Biochemist: The target is an ester cyclase from Halobacteria: MTDTTTRSDGAELAQRLIEEVWSKGQLEVIDEIVSEDYVDYFAGEPNVRGREGLKEYVTETRESFPDFGKDIEGLVVNGDSVALRFTATGTHEGEYGGIEPTGKEISFAGSIFFHIDDGEITATYESADMLGLMEQLDAV

The starting binder is a nanobody: QVQLQESGGGLVQAGGSLRLSCAASGSVYFLDVWTWYRQAPGKQREWVATMILNFLLQYASSVEGRFTLSRDNAKNTVYLQMNSLKPEDTAVYYCNLGKAGTDYWGQGTQVTVSS

Structure prediction before any mutation:
Amino acid sequence: MTDTTTRSDGAELAQRLIEEVWSKGQLEVIDEIVSEDYVDYFAGEPNVRGREGLKEYVTETRESFPDFGKDIEGLVVNGDSVALRFTATGTHEGEYGGIEPTGKEISFAGSIFFHIDDGEITATYESADMLGLMEQLDAV
Amino acid sequence: QVQLQESGGGLVQAGGSLRLSCAASGSVYFLDVWTWYRQAPGKQREWVATMILNFLLQYASSVEGRFTLSRDNAKNTVYLQMNSLKPEDTAVYYCNLGKAGTDYWGQGTQVTVSS
């Protein structure tokens, strides 16, 4: 009952950002689901601003990890808020942080909290195991 | 596209201090990696210091304890505070911003330490 209504708007927006944008590189979806005033916060700091900033960020990530993807491990919705847990995966095939491609497969867990307004994603608050990623790439 | 501008180099006597700055024009993301390198005439470029995830600081053994990285995220700028400078620190210092997909280099700033 409440699950269907709660999932239809906010859950769909979050799922499309993860599956269509991040996991498939479909940047045009950003214009449909993300606000012009969008901000991504990573570990509490502003990271990415606006639709064009997000397109650039996704593009850069997928240049280093062309098969980059996030698998949703759980998702909850409450009003204008969505939260999800994910596992990110990819193969290090492009330069990243000054590190030449290693060919290593990487995997790390994270969480994203979404704020939705007027049917668009206006903010994401992400935390993820970036130290684990850096260790897998022998960067630390 | 990002451009990096180093500044703060100059001539200093041994034992002195300088602070180098590297300012980025364009987007800098949490996952981007700031690195300082240096290259003396006729030598291979060598790694000096790296800042990862805005707080993980790594230093070459030749500079550890004398050089300190810091940042001002509001200005997209990192700093290299260089204390107790030695003649062997003489080099062109280059800033590198390692982004996903590619990295960017500054033009370099000359540091000359006289004995």
């Amino acid at each position: 009952m409440t699950d269907t209504t709660t999932r239809s708007d906010g859950a769909e927006l979050a799922q499309r950002l993860i599956e269509e944008v991040w996991s498939k590189g479909q940047l045009e979806v950003i214009d449909e689901i993300v606000s012009e005033d969008y901000v991504d916060y990573f570990a509490g700091e502003p990271n990415v601003r606006g639709r064009e900033g997000l397109k650039e960020y996704v593009t850069e990530t997928r240049e280093s990890f062309p098969d980059f993807g996030k698998d949703i491990e759980g998702l909850v919705v409450n009003g204008d808020s969505v939260a999800l847990r994910f596992t990110a995966t990819g193969t290090h095939e492009g330069e990243y942080g000054g590190i030449e491609p290693t060919g290593k497969e990487i995997s790390f867990a994270g969480s994203i909290f979404f704020h939705i307004d007027d049917g668009e994603i206006t903010a994401t608050y992400e935390s993820a195991d970036m130290l684990g990623l850096m260790e897998q790439l022998d960067a630390v | 596209q990002v451009q990096l501008q180093e500044s703060g180099g100059g001539l200093v006597q041994a034992g002195g201090s300088l602070r180098l700055s590297c300012a980025a024009s364009g987007s800098v993301y949490f996952l981007d990696v700031w690195t300082w390198y240096r290259q003396a005439p006729g030598k291979q470029r060598e790694w000096v210091a790296t800042m990862i995830l805005n707080f993980l600081l790594q230093y070459a053994s030749s500079v550890e304890g004398r050089f300190t990285l810091s940042r001002d995220n509001a200005k997209n700028t990192v700093y290299l505070q260089m204390n107790s400078l030695k003649p062997e620190d003489t080099a062109v210092y280059y800033c590198n911003l390692g982004k996903a997909g590619t990295d960017y280099w500054g033009q370099g700033t000359q540091v000359t330490v006289s004995s």

Numbering each chain sequentially, rather than by an antibody scheme, where do they meet?

Structural biologist: The nanobody's CDR1 lies against target Phe42, Asn47, Val48 and Tyr57, and CDR2 covers Met130 and Met134. CDR3 faces an acidic region that includes helical Glu60 and loop residue Glu95. All the structures and outcomes here are computed, and none has been tested experimentally.

Biochemist: What does I52V do in CDR2?

Structural biologist: Predicted binding is essentially unchanged. Ile52 rests against target Met134, while the shorter valine contacts Gly97 instead. The starting design remains the incumbent, the best so far and the basis for each new mutant.

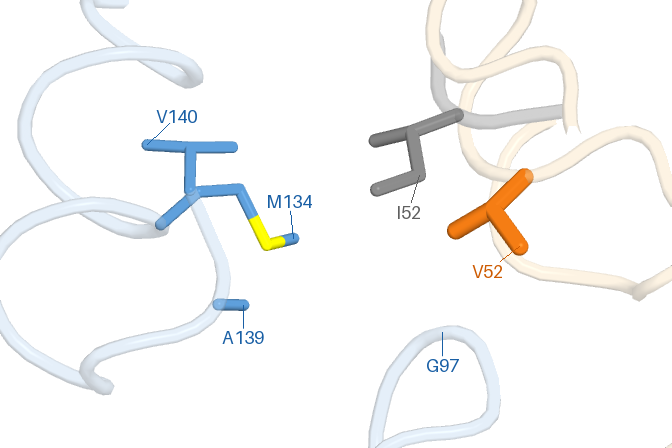
I52V, with the old side chain in gray, the new one in orange, and target Gly97, Met134, Ala139 and Val140 in blue. Dashes in these pictures mark polar contacts in a single prediction; a bond that most other predictions lack is treated as absent in the text.

Biochemist: And A100D, in CDR3?

Structural biologist: The predicted effect is neutral, so alanine stays. Ala100 touches target Glu60 and Tyr96. Aspartate keeps the Glu60 contact but puts negative charge near both Glu60 and Glu63. The pose shifts and CDR1 contacts rearrange, perhaps offsetting the repulsion.

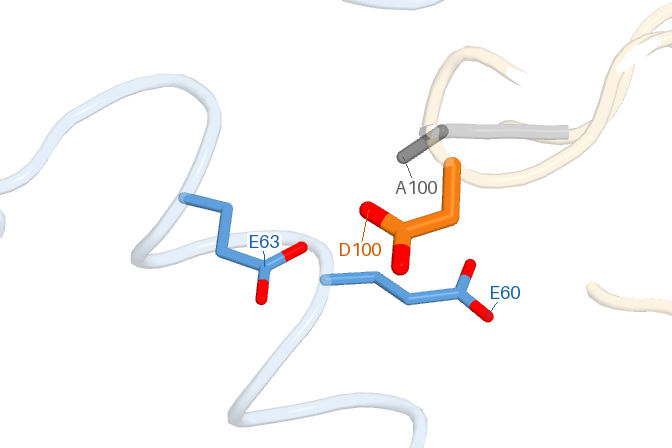
A100D near target Glu60 and Glu63, with the old binder overlaid on the new pose.

Biochemist: What about its neighbor, G101H?

Structural biologist: It is expected to bind about as well, and is not kept. The Gly101 backbone hydrogen-bonds to target Ser64 and Glu95. Histidine instead lies against Glu63 and hydrogen-bonds to it, apparently an even exchange.

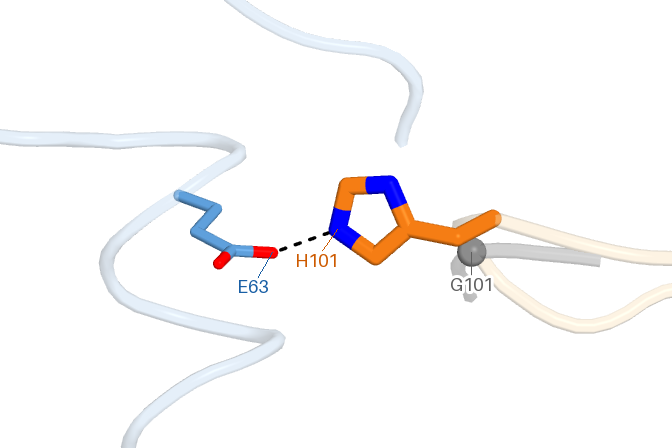
G101H beside target Glu63, with the old binder overlaid on the new pose.

Biochemist: How does V28Y fare in CDR1?

Structural biologist: This mutant is predicted to bind more weakly, so valine stays. Val28 only grazes target Asn47. The tyrosine cannot be placed reliably in the model, so the contacts don't explain the loss.

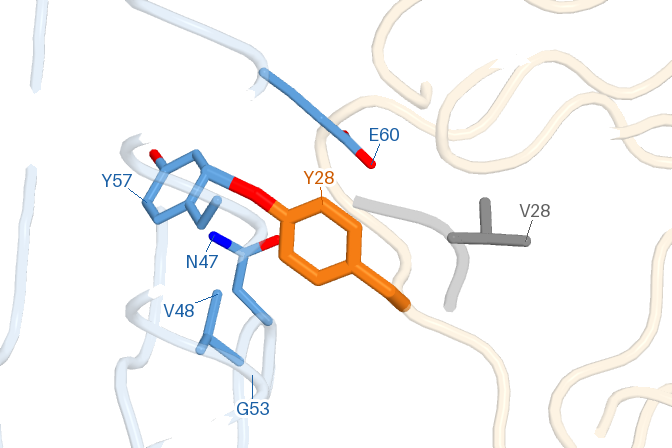
V28Y with target Asn47, Val48, Gly53, Tyr57 and Glu60.

Biochemist: What happens with G98R, in CDR3?

Structural biologist: It is expected to be a stronger binder and becomes the incumbent. The binder's glycine scarcely reaches the target loop at Gly97 and Gly98, whereas arginine lies against Glu95 and forms a salt bridge with it. A long, positive side chain plausibly suits this acidic loop. The pose also shifts, bringing binder Phe30 and Leu31 against target Tyr57, so the benefit may extend beyond the bridge.

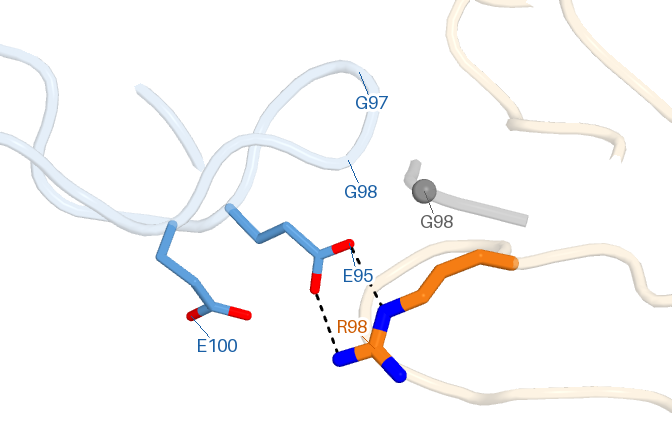
G98R beside target Glu95, Gly97, Gly98 and Glu100.

Biochemist: With Arg98 in place, what does G101N do?

Structural biologist: The predicted effect is negative, and glycine stays. Gly101 now only brushes target Glu95, as does asparagine, so the contacts offer no explanation. The loop may favor glycine's backbone freedom in this pose, though histidine is tolerated in the starting design.

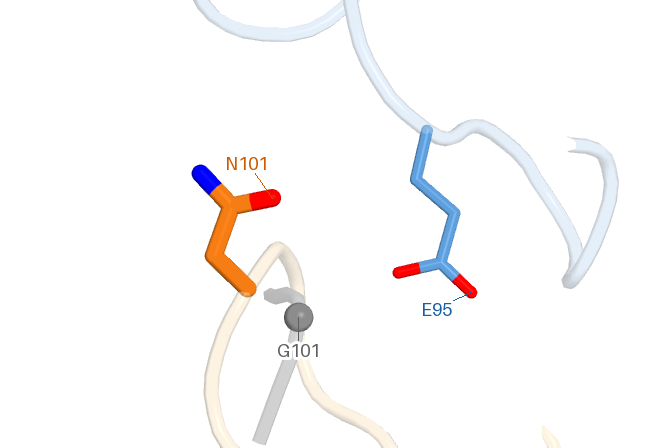
G101N next to target Glu95.

Biochemist: And Y29K, in CDR1?

Structural biologist: Predicted binding is about the same, so the incumbent stands. Tyr29 contacts target Val48, Glu56, Tyr57 and Glu60, and hydrogen-bonds to Glu56 and the Gly53 backbone. Lysine keeps the Val48 and Tyr57 contacts and forms a salt bridge with Glu60. However, binder Lys99 loses its own bridge to Glu60, so one lysine seems merely to replace the other.

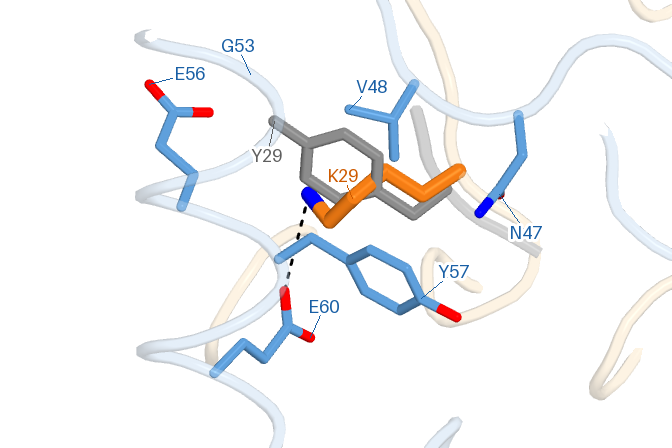
Y29K among target Val48, Gly53, Glu56, Tyr57 and Glu60.

Biochemist: What about S27Y, in the same loop?

Structural biologist: It is expected to bind much like the incumbent, and serine stays. Ser27 hardly reaches target Glu56, while tyrosine lies across Glu52, Gly53 and Glu56. Losses elsewhere may cancel that gain: binder Tyr29 gives up its hydrogen bond to Glu56, and binder Phe55 and Leu56 lose contact with target Met130 and Met134, respectively.

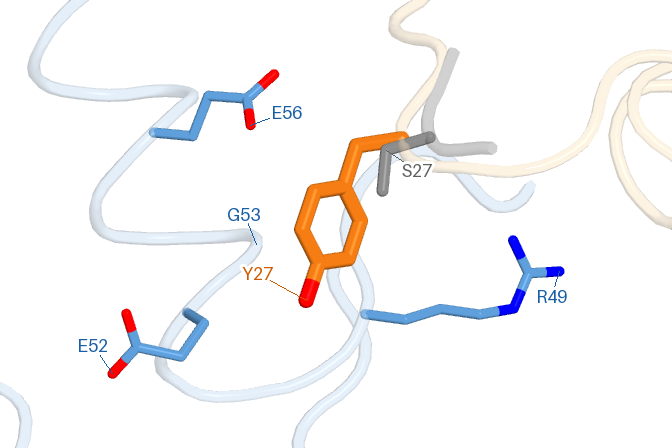
S27Y with target Arg49, Glu52, Gly53 and Glu56.

Biochemist: How does L56I fare in CDR2?

Structural biologist: The predicted effect is neutral, and leucine is retained. Both isomers rest on target Met134 and Val140, suggesting that this hydrophobic patch cares little where the side chain branches.

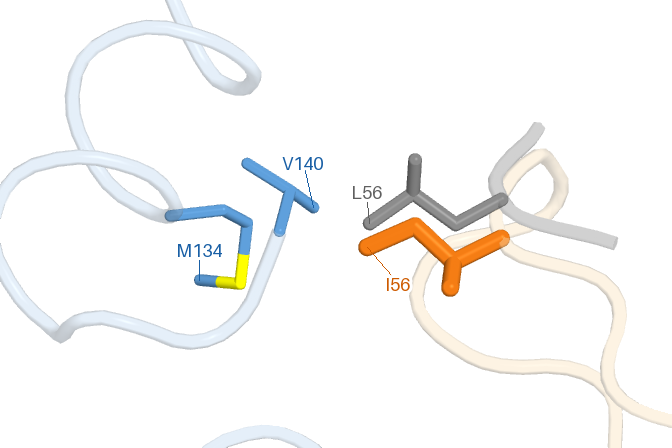
L56I beside target Met134 and Val140.

Biochemist: What does L31N do in CDR1?

Structural biologist: The mutant is predicted to bind more tightly, making L31N+G98R the incumbent. Leu31 contacts target Tyr57 and Tyr96, and asparagine keeps only Tyr96. Elsewhere, binder Lys99 gains a salt bridge to Glu56 and the Gly101 backbone hydrogen-bonds to Glu95, while Arg98 loses its bridge to Glu95. A polar residue may sit more comfortably near this acidic surface, but the local contacts alone don't explain the gain.

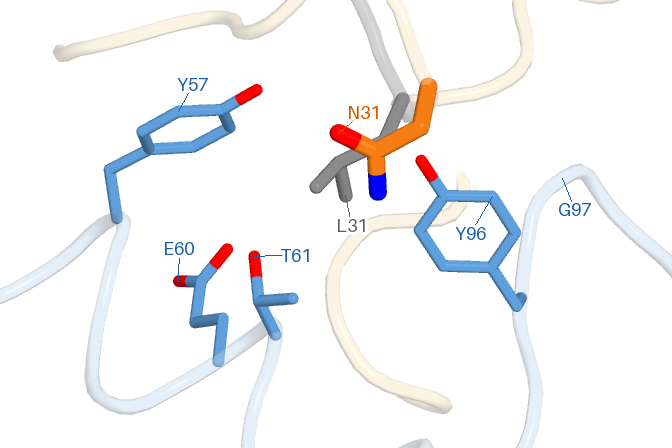
L31N among target Tyr57, Glu60, Thr61, Tyr96 and Gly97.

Biochemist: And G101S on that background?

Structural biologist: It is expected to be a weaker binder and is dropped. Serine loses glycine's backbone hydrogen bond to target Glu95, leaving only a marginal contact. Binder Arg98 switches its salt bridge from target Glu100, its partner in the incumbent, to Glu95, and Lys99 loses its bridge to Glu56. Even a small side chain here seems to disturb this arrangement of CDR3.

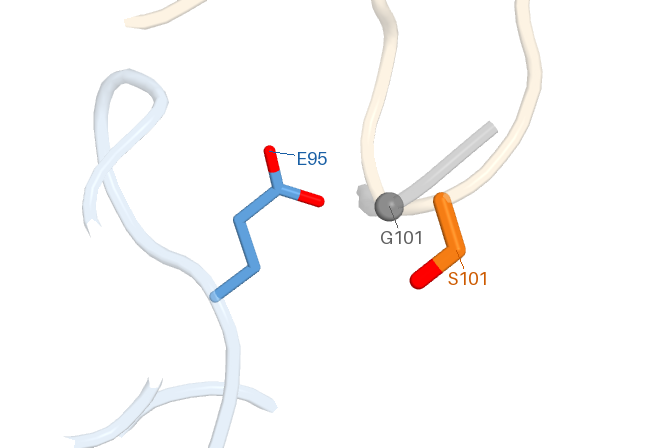
G101S next to target Glu95.

Biochemist: What happens with Y29F?

Structural biologist: The predicted effect is positive, and Y29F+L31N+G98R becomes the incumbent. The ring still contacts target Val48, Glu56, Tyr57 and Glu60, but the hydroxyl's hydrogen bonds to Gly53 and Glu56 are gone. Binder Ser27 now hydrogen-bonds to Glu56 and the Ala100 backbone to Glu95, while Lys99 loses its Glu56 bridge. Perhaps the hydroxyl's bonds do not repay the cost of removing it from water.

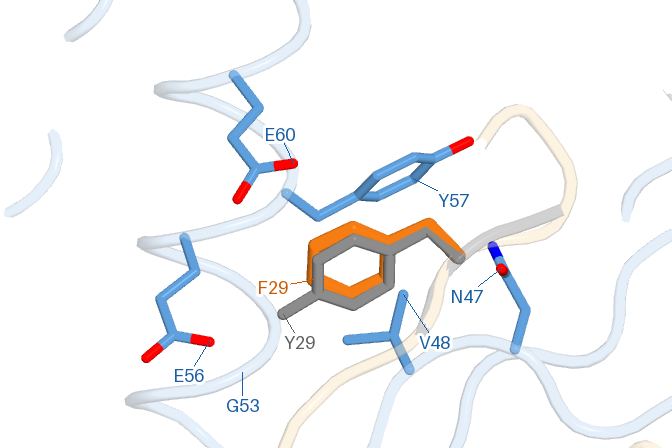
Y29F among target Val48, Gly53, Glu56, Tyr57 and Glu60.

Biochemist: And the reverse exchange next door, F30Y?

Structural biologist: Predicted binding hardly changes, so phenylalanine stays. Both rings contact target Phe42, Asn47 and Met130, and the backbone hydrogen bond to Asn47 persists. Tyrosine loses the contact with target Tyr57, and its hydroxyl finds no bonding partner on the target.

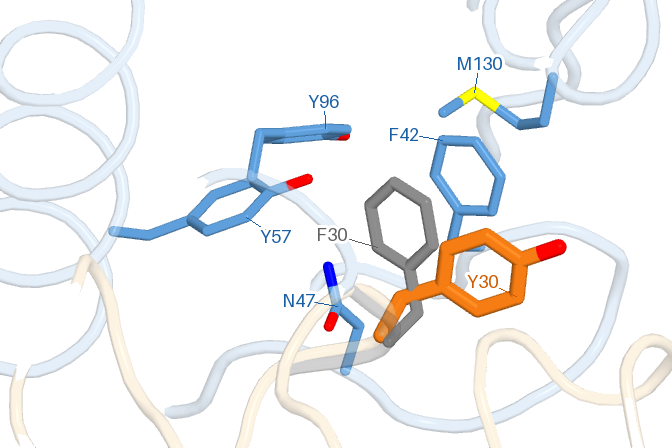
F30Y with target Phe42, Asn47, Tyr57, Tyr96 and Met130.

Biochemist: How does D32F fare, also in CDR1?

Structural biologist: It is predicted to bind far more weakly, and aspartate stays. Asp32 sits near the like charge of target Glu60, and phenylalanine replaces that apparent repulsion with packing against Glu60. Yet binder Ile52 loses contact with target Gly97, and Ala100 loses its backbone bond to Glu95. New salt bridges from binder Arg71 to Glu45 and Lys99 to Glu56 don't compensate. The contacts hardly explain so large a loss; aspartate may support the loop's shape, or the ring may be too bulky.

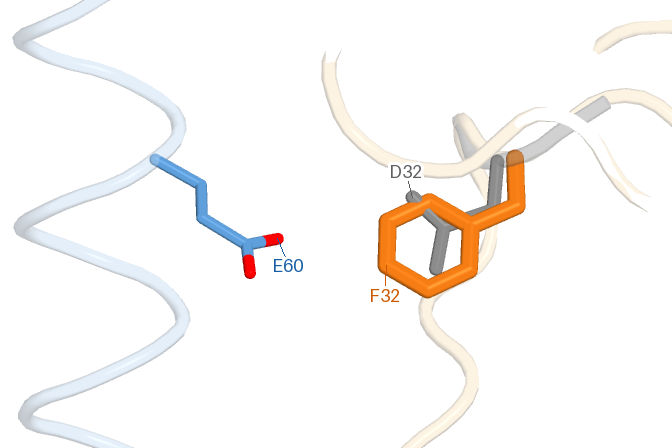
D32F beside target Glu60.

Biochemist: What about K99H, in CDR3?

Structural biologist: This mutant is expected to be a much weaker binder, so lysine stays. Lys99 forms a salt bridge with target Glu60, whereas histidine, shorter and mostly uncharged, hydrogen-bonds to Glu56. The binder also loses the Arg98 bridge to Glu100 and the hydrogen bonds from Ser27 and Ala100. Lysine's charge and reach probably anchor the surrounding polar network.

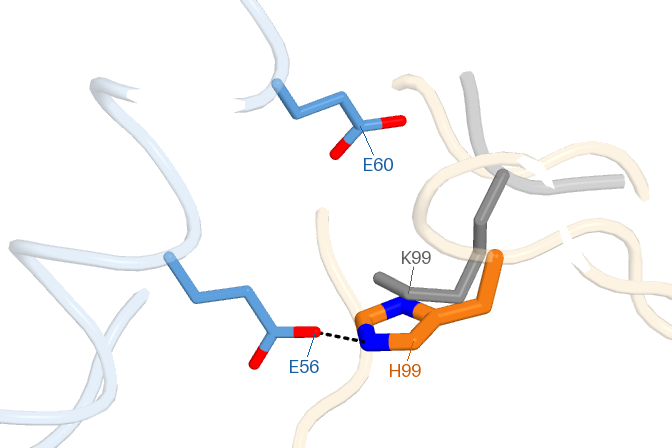
K99H with target Glu56 and Glu60.

Biochemist: What does A100N do?

Structural biologist: The predicted effect is neutral, and alanine is retained. Both residues rest against target Glu60. Asparagine trades the backbone hydrogen bond to Glu95 for a hydrogen bond to Glu63, and binder Lys99 regains its Glu56 bridge, with no evident net benefit.

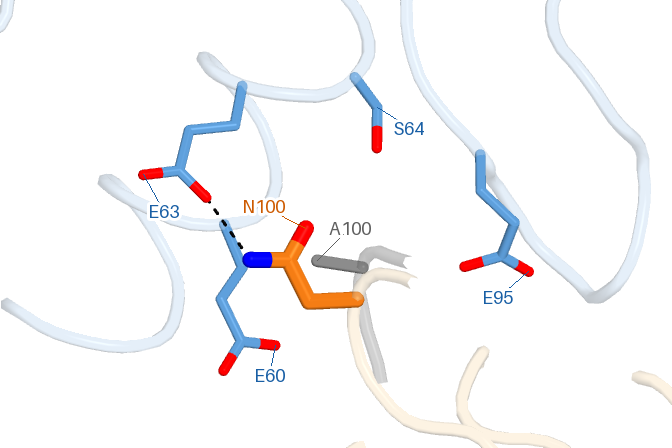
A100N among target Glu60, Glu63, Ser64 and Glu95.

Biochemist: Which design comes out best overall?

Structural biologist: Y29F+L31N+G98R is predicted to bind far more tightly than the starting design, and its interface is modelled with confidence. Its sequence is: QVQLQESGGGLVQAGGSLRLSCAASGSVFFNDVWTWYRQAPGKQREWVATMILNFLLQYASSVEGRFTLSRDNAKNTVYLQMNSLKPEDTAVYYCNLRKAGTDYWGQGTQVTVSS

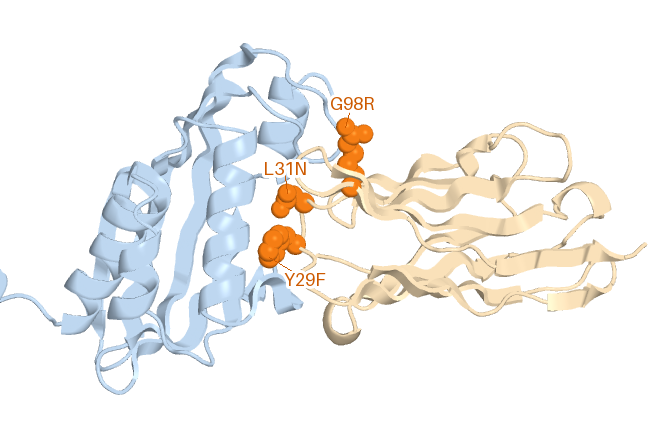
The whole final complex, with the target in pale blue, the binder in pale orange and the side chains of Y29F+L31N+G98R as orange spheres.

Biochemist: So what does this target want from a binder?

Structural biologist: The predictions favor aromatic packing from CDR1 and positive charge from CDR3. Binder Phe29 lies against target Val48 and the helix around Tyr57, and Phe30 against Phe42, Asn47 and Met130; neither benefits from a hydroxyl. Asparagine is preferred to leucine at binder position 31, beside target Tyr96. In CDR3, long basic side chains at 98 and 99 reach target Glu100 or Glu95 in the loop and Glu60 in the helix. Hydrophobic CDR2 residues cover target Met130, Leu131, Met134 and Val140, and that loop tolerates conservative swaps at 52 and 56.

The predictions argue most strongly against replacing binder Lys99 with histidine or Asp32 with phenylalanine, even though that aspartate faces a like charge. They also disfavor tyrosine at 28 and, with Arg98 present, serine or asparagine in place of Gly101. Larger side chains at 27 and 100 make new contacts at the expense of others and bring no predicted gain in binding.